Nanobody variants against GTP-dependent dephospho-CoA kinase

The target, GTP-dependent dephospho-CoA kinase: MYVLPEELREKLKEPLGLLLKEDEFIDLAQKKKCVVAVGDMVTFTLLKHGITPCIAVFDFKCKREFCDKAMMKLLKKYGDIKIKVKNQPATISEELWEAVKKGYRLCKNKTVAIVVDGEEDLASLAAIALAPSDVTVIYGLPNKGVDLIEVTQREKDIVKDVLKQM

The starting nanobody, numbered sequentially rather than by an antibody scheme: DVQLVESGGGVVQPGGSLRLSCVASGYTLEGVAMGWYRQAPGKEREKVAHISVEGKTYYADSAKGRFTISRDESKNTVYLQMNSLRPEDTAAYYCRAFPLELLKHYWGQGTLVTVSS

Predicted complex (target, then binder):
Amino acid sequence: MYVLPEELREKLKEPLGLLLKEDEFIDLAQKKKCVVAVGDMVTFTLLKHGITPCIAVFDFKCKREFCDKAMMKLLKKYGDIKIKVKNQPATISEELWEAVKKGYRLCKNKTVAIVVDGEEDLASLAAIALAPSDVTVIYGLPNKGVDLIEVTQREKDIVKDVLKQM
Amino acid sequence: DVQLVESGGGVVQPGGSLRLSCVASGYTLEGVAMGWYRQAPGKEREKVAHISVEGKTYYADSAKGRFTISRDESKNTVYLQMNSLRPEDTAAYYCRAFPLELLKHYWGQGTLVTVSS
């Protein structure tokens, strides 16, 4: 289990990749081979544009004005494979870590939904650390926009250093 | 039961135009995300144009300014108007639909476009 220390919270408020407005990330996402979406709103926005993330991580706790019952119905149906995990705020539980790892093994020919009981925010760190080649991770930054990360060794090294402090 | 049938392909000289059509049956295209893809011999299939459920359009760099995606919901049809065609546009062109309530991609069988003298 990883637990986010308070002094790292400020560092993680900054984007790790490209900070984009919601409409802007769709242009880039449409070109990517494997998209890992972290967050209900990011996932829904991708689906509206016919982009199916290979792994989607969400918790059904929408805090934006566009979270409604129809969105929840859609997200409940998403995923050829559904994995349910528990994850407390400011943590990466063993369940969540293993679910992301399993998701990458399964997503060649199937979509994977990881449904989180708790908070999914830090799942992006696991998604980056565990990513194979040609993965793009997309997650929301509250009041800032969407962070889009084309995962290379550089991003993995940054995340590994963060995880050592957790 | 969703079926997509493309038509309008053919042989055209460089600089020419073609309009591809994709007619859907078994499902109404209103509010459905649609796209046009192409695959040249020996290459991977690539997205050419896309229209979202809200009607916003997107184009690959290779198509921007020359191709226009549109739909006519009354005819349950999606179009790709291709102008200023180049030999590099030679490919099989495929229509794709993604109805949100089904969460599934549907593909047509393709229509061949050949740009040559």

All structures and binding outcomes here are computer predictions, not measurements.

The binder's Leu103, in CDR3, packs against the target's Leu47, Leu74, Lys77 and Tyr78. What does L103V do?

Prediction: Binding is greatly weakened, and no reliable pose emerges. Valine is shorter and probably cannot fill this largely hydrophobic patch. The starting design remains the parent, the best so far and the basis of the next variant.

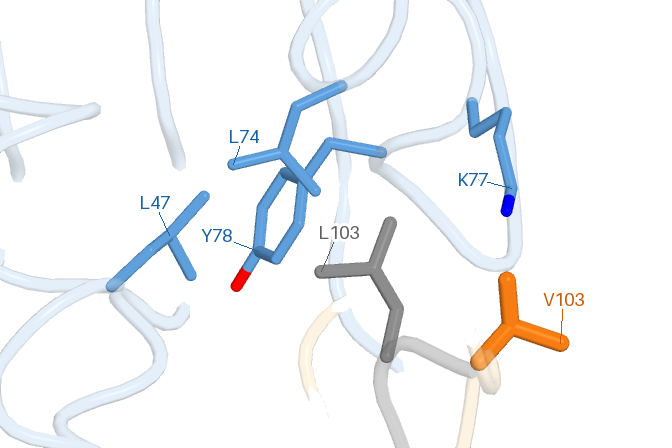
L103V overlaid on the parent's pose near Leu47, Leu74, Lys77 and Tyr78, with the old side chain gray, the new one orange and target residues blue. The close-ups each come from a single predicted structure, whose polar contacts are dashed; a bond that most other predictions lack is treated as absent in the text.

Pro99, also in CDR3, makes no consistent contact with the target. How does P99Y fare?

Prediction: Predicted affinity drops sharply, with no dependable pose. Contacts do not explain this, but proline's rigid ring may shape the loop for its neighbors.

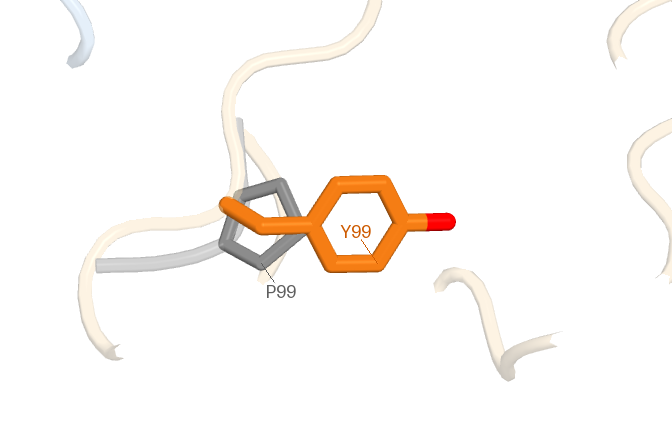
P99Y, with no target residue close enough to draw.

In CDR1, Ala33 grazes the target's Lys48, His49 and Gly50. In CDR2, Ser52 rests on His49, and Tyr58 on Ile26, Asp27, Gln30 and His49. What follows from A33V, S52F and Y58F together?

Prediction: The calculation strongly disfavors the variant and cannot place it with confidence. A phenyl ring at 52 could crowd His49, though no one replacement can be singled out.

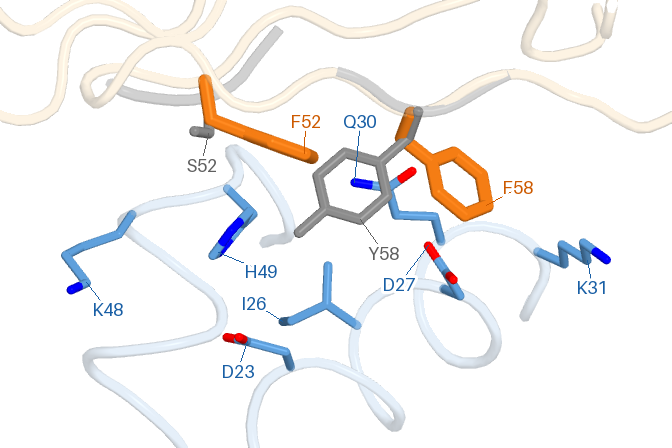
Y58F and S52F overlaid on the parent's pose, near target residues including Ile26, Gln30 and His49.

What if the same Ala33 and Tyr58 are changed by A33S and Y58F, with Ser52 left alone?

Prediction: Predicted binding is improved. Ser33 hydrogen-bonds to the backbone of the target's Lys48, Phe58 packs on Gln30 and Lys31, and the binder's Lys56 gains a salt bridge to Asp27. Either new polar link could help. This variant becomes the parent.

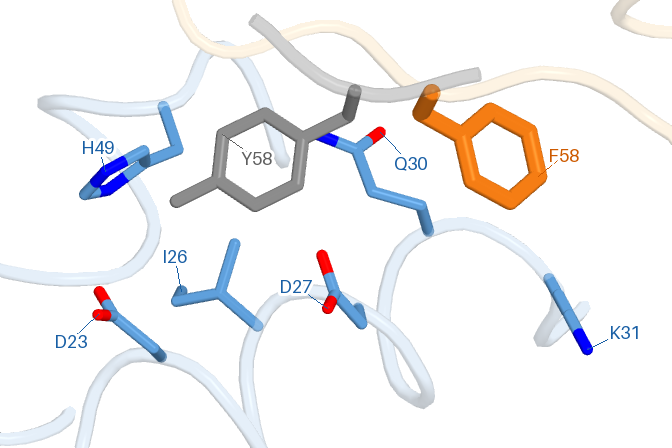
Y58F beside the target's Ile26, Asp27, Gln30, Lys31 and His49.

Ser33 now bonds to the target's Lys48 backbone, while Leu103 still fills its patch. What is the effect of S33V with L103V?

Prediction: The pair is predicted to weaken binding severely. Val33 trades the hydrogen bond for packing on His49 and Gly50. Val103 keeps Leu74 and Lys77 but loses the target's Leu47 and Tyr78, and the binder's Leu100 also loses Leu47. Since L103V was damaging alone, it is the likelier cause.

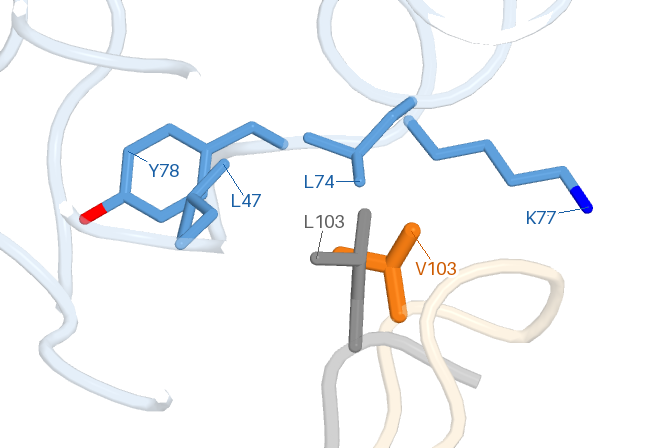
L103V with the target's Leu47, Leu74, Lys77 and Tyr78.

Besides Ser33's bond to Lys48, the parent has Phe58 against the target's Gln30 and Lys31, and Arg96 of CDR3 hydrogen-bonded to the Gly50 backbone. How do S33T, F58L and R96H change matters?

Prediction: Predicted affinity increases. Thr33 keeps the bond and adds packing on His49 and Gly50, Leu58 lies on Ile26 and Asp27, and His96 has no lasting contact. The binder's Val53 now packs on Lys48 and forms a backbone-to-backbone bond with it, while the binder's His50 switches its bond from the backbone of His49 to the side chain. A closer fit here may outweigh lost contacts with Gln30 and Gly50, but the credit cannot be divided. All three replacements enter the parent.

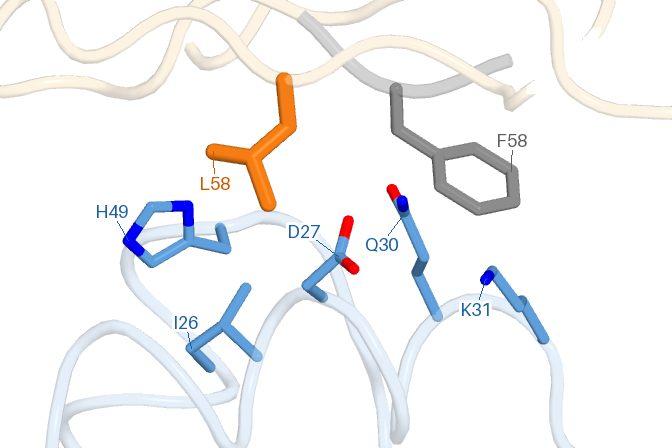
F58L among the target's Ile26, Asp27, Gln30, Lys31 and His49.

Leu58 touches the target's Ile26 and Asp27, and Phe98 of CDR3 covers Leu47, Gly50 and Thr52. What comes of L58Q with F98H?

Prediction: Predicted binding is much reduced, and the pose is uncertain. Both replacements put polar groups where nonpolar ones packed, so either could be responsible.

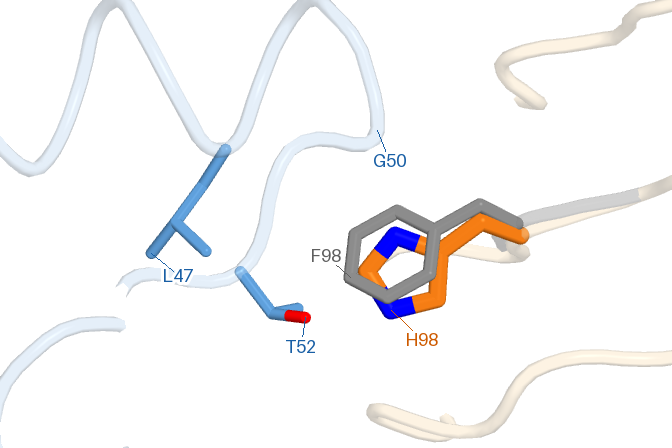
F98H overlaid on the parent's pose by the target's Leu47, Gly50 and Thr52.

Thr33 and Val53 both hydrogen-bond to the target's Lys48 backbone and pack along the stretch from Lys48 to Gly50. How are T33R and V53D received?

Prediction: They are heavily disfavored by the calculation, which finds no convincing pose. Although aspartate might pair with lysine, charges are costly to bury, and arginine is probably too large for this spot.

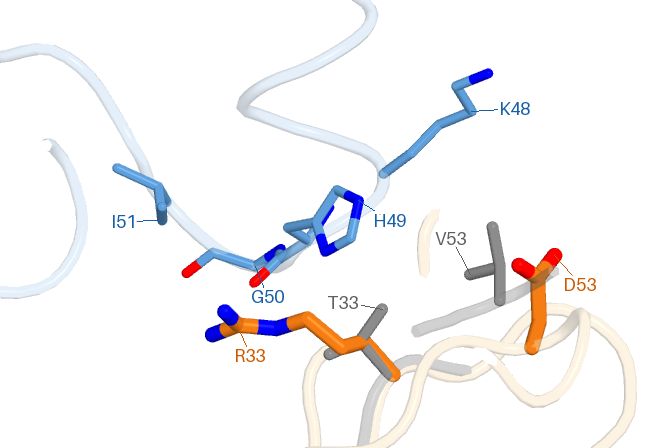
T33R and V53D overlaid on the parent's pose near the target's Lys48, His49, Gly50 and Ile51.

His105 of CDR3 packs on the target's Thr52 and hydrogen-bonds to it. What happens with H105F?

Prediction: Predicted affinity falls steeply, leaving no trustworthy pose. Phenylalanine retains a ring but cannot make that bond, which may account for part of the loss.

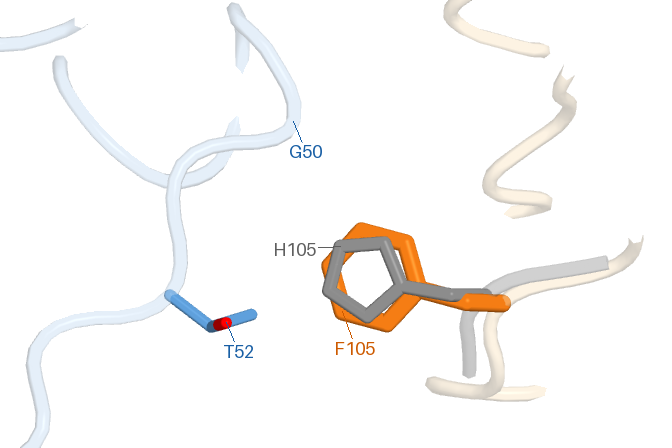
H105F overlaid on the parent's pose beside the target's Gly50 and Thr52.

Thr33 bonds to the target's Lys48 backbone and packs on His49 and Gly50. What does T33V do on its own?

Prediction: It is predicted to strengthen binding. Val33 keeps the packing without the bond. The binder's framework Lys47 regains a hydrogen bond to Gln30, and Leu58 reaches His49. Valine has nearly threonine's shape, so a snug nonpolar fit seems to matter more than the hydroxyl. This also suggests that valine here was not the main problem in the earlier combinations. Val33 is carried forward.

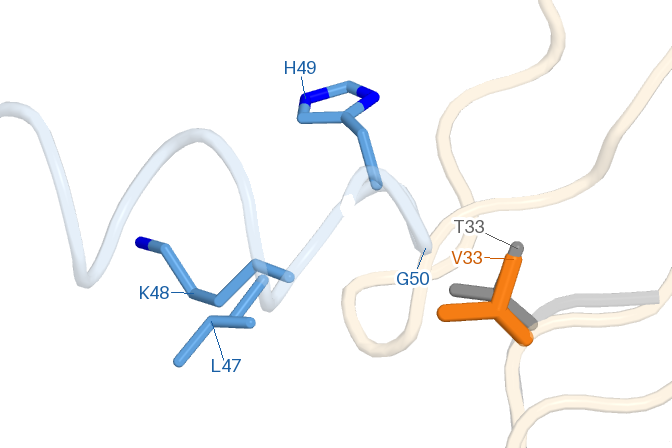
T33V against the target's Leu47, Lys48, His49 and Gly50.

Glu54 of CDR2 packs on the target's Lys48 and forms a salt bridge with it. How does E54D compare?

Prediction: Predicted binding is essentially unchanged. Asp54 keeps both interactions, and the binder's Lys47 gains a salt bridge to Asp27. The flexible target lysine can presumably meet either acid. The parent keeps Glu54.

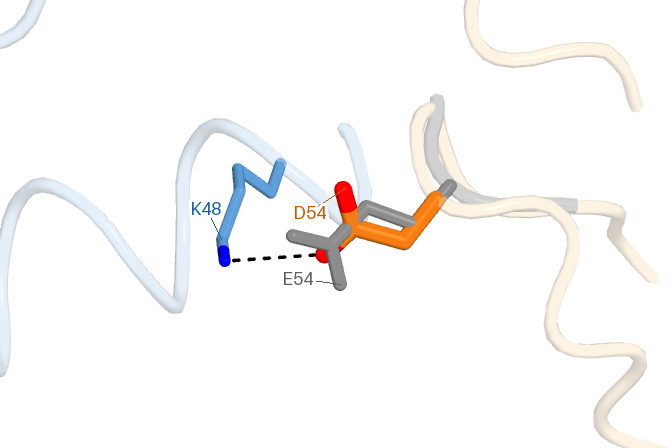
E54D next to the target's Lys48.

Leu103 still lies against the target's Leu47, Leu74, Lys77 and Tyr78. What results from L103P?

Prediction: The replacement is predicted to weaken binding drastically, with no settled pose. Like valine, proline lacks leucine's reach, and it may also distort the loop.

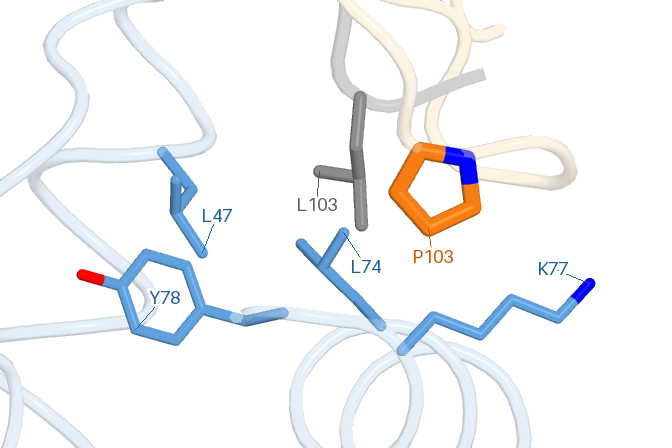
L103P with the target's Leu47, Leu74, Lys77 and Tyr78.

Leu58 now packs on the target's Ile26 and His49, and Leu100 of CDR3 on Leu47, Lys48 and Leu74. What about L58Y with L100I?

Prediction: Predicted affinity decreases. Tyr58 keeps His49 and hydrogen-bonds to Asp23 but leaves Ile26, while Ile100 retains all three partners. Lost packing on Ile26 may be the cost, though isoleucine's different branching could also contribute.

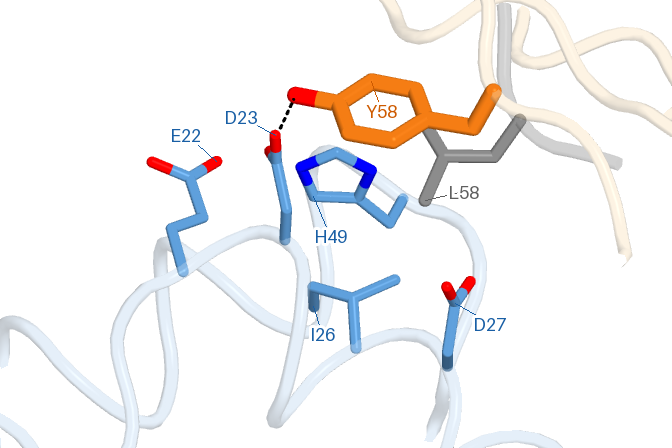
L58Y near the target's Glu22, Asp23, Ile26, Asp27 and His49.

Val33 sits on the target's His49 and Gly50, and His105 bonds to Thr52. Where do V33S and H105K lead?

Prediction: Predicted binding is greatly reduced. Ser33 only brushes the target, and Leu58 slips from His49 to Gln30. Lys105 still packs on and bonds to Thr52, so a hydrogen bond there is no guarantee. Looser packing around His49 or the loss of histidine's ring could each be to blame.

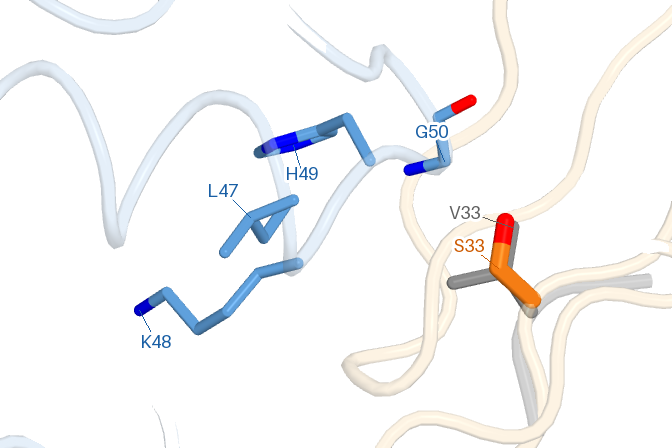
V33S by the target's Leu47, Lys48, His49 and Gly50.

Lys56 of CDR2 now only skims the target's Asp23 and His49, Phe98 covers Leu47, Gly50 and Thr52, and His105 holds Thr52. How do K56N, F98H and H105T fare together?

Prediction: The calculation strongly disfavors them and yields no credible pose. The two CDR3 replacements are the likelier causes, since both disturb close contacts around Thr52, but neither is isolated.

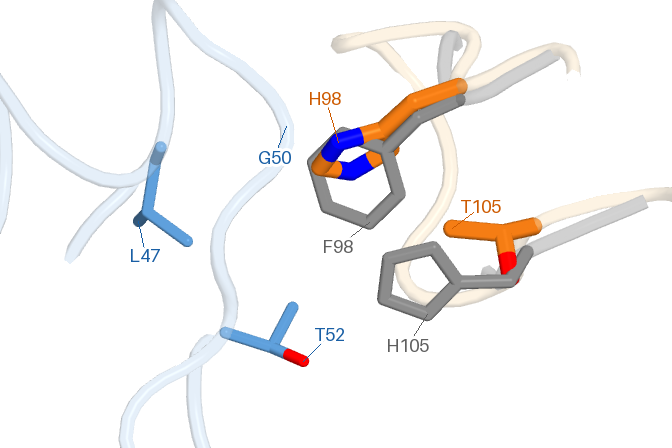
F98H and H105T overlaid on the parent's pose near the target's Leu47, Gly50 and Thr52.

With Phe98 lying across the target's Leu47, Gly50 and Thr52, what does F98S alone do?

Prediction: Predicted affinity decreases by a wide margin, and no firm pose is found. Glycine has no side chain, leaving a surface that a flat ring can cover and a small polar serine probably cannot. Both poor results with His98 also fit a preference for a nonpolar ring.

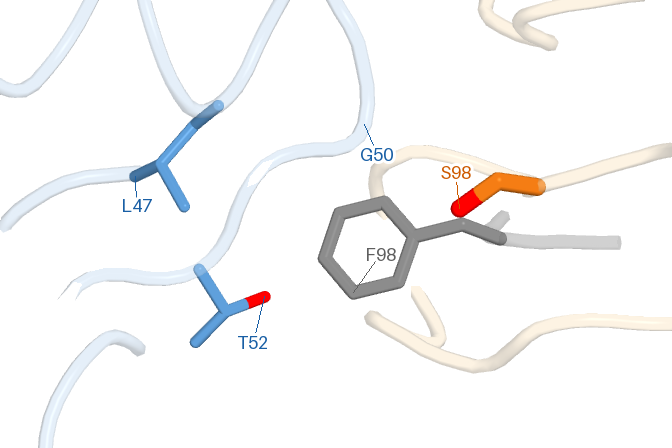
F98S overlaid on the parent's pose by the target's Leu47, Gly50 and Thr52.

Leu100 packs on the target's Leu47, Lys48 and Leu74. What is the effect of L100M?

Prediction: Predicted binding stays about the same. Met100 keeps Leu47 and Lys48 and exchanges Leu74 for Phe44, apparently an even hydrophobic trade. The parent keeps Leu100.

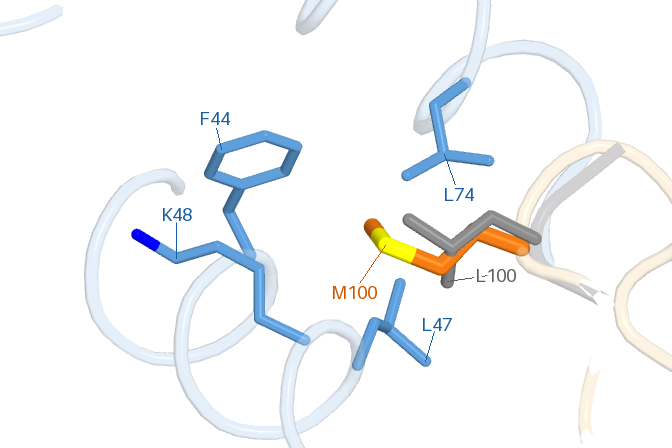
L100M among the target's Phe44, Leu47, Lys48 and Leu74.

The best design overall carries A33V, Y58L and R96H relative to the start. It is predicted to bind far more strongly, and its interface is modelled with confidence.

Its sequence: DVQLVESGGGVVQPGGSLRLSCVASGYTLEGVVMGWYRQAPGKEREKVAHISVEGKTLYADSAKGRFTISRDESKNTVYLQMNSLRPEDTAAYYCHAFPLELLKHYWGQGTLVTVSS

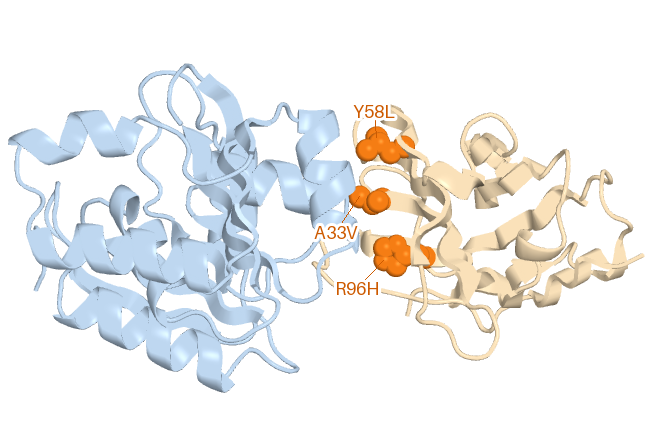
The final complex, with the target pale blue, the binder pale orange and side chains that differ from the start as orange spheres.

For this target, the predictions favor nonpolar CDR3 packing around its Leu47: a phenyl ring at binder position 98 over Gly50 and Thr52, leucine or methionine at 100, and leucine at 103 reaching Leu74, Lys77 and Tyr78. They also favor keeping Pro99, and His105 as the partner of Thr52.

Around the target's His49, the preferred binder has a compact valine at 33, a hydrogen-bonding His50, a small Ser52 and a leucine at 58 that also reaches Ile26. The target's Lys48 is met by the backbone of Val53 and by either acid at 54. Hydrogen bonds from the binder's Lys47 to Gln30, and from its Glu101 to Lys77 through a backbone group, complete the interface.

The predictions argue against shortening 103, shrinking 98 or putting tyrosine at 99 or phenylalanine at 105. On evidence from combined replacements only, they also discourage histidine at 98, a bulky ring at 52 and charges at 33 and 53.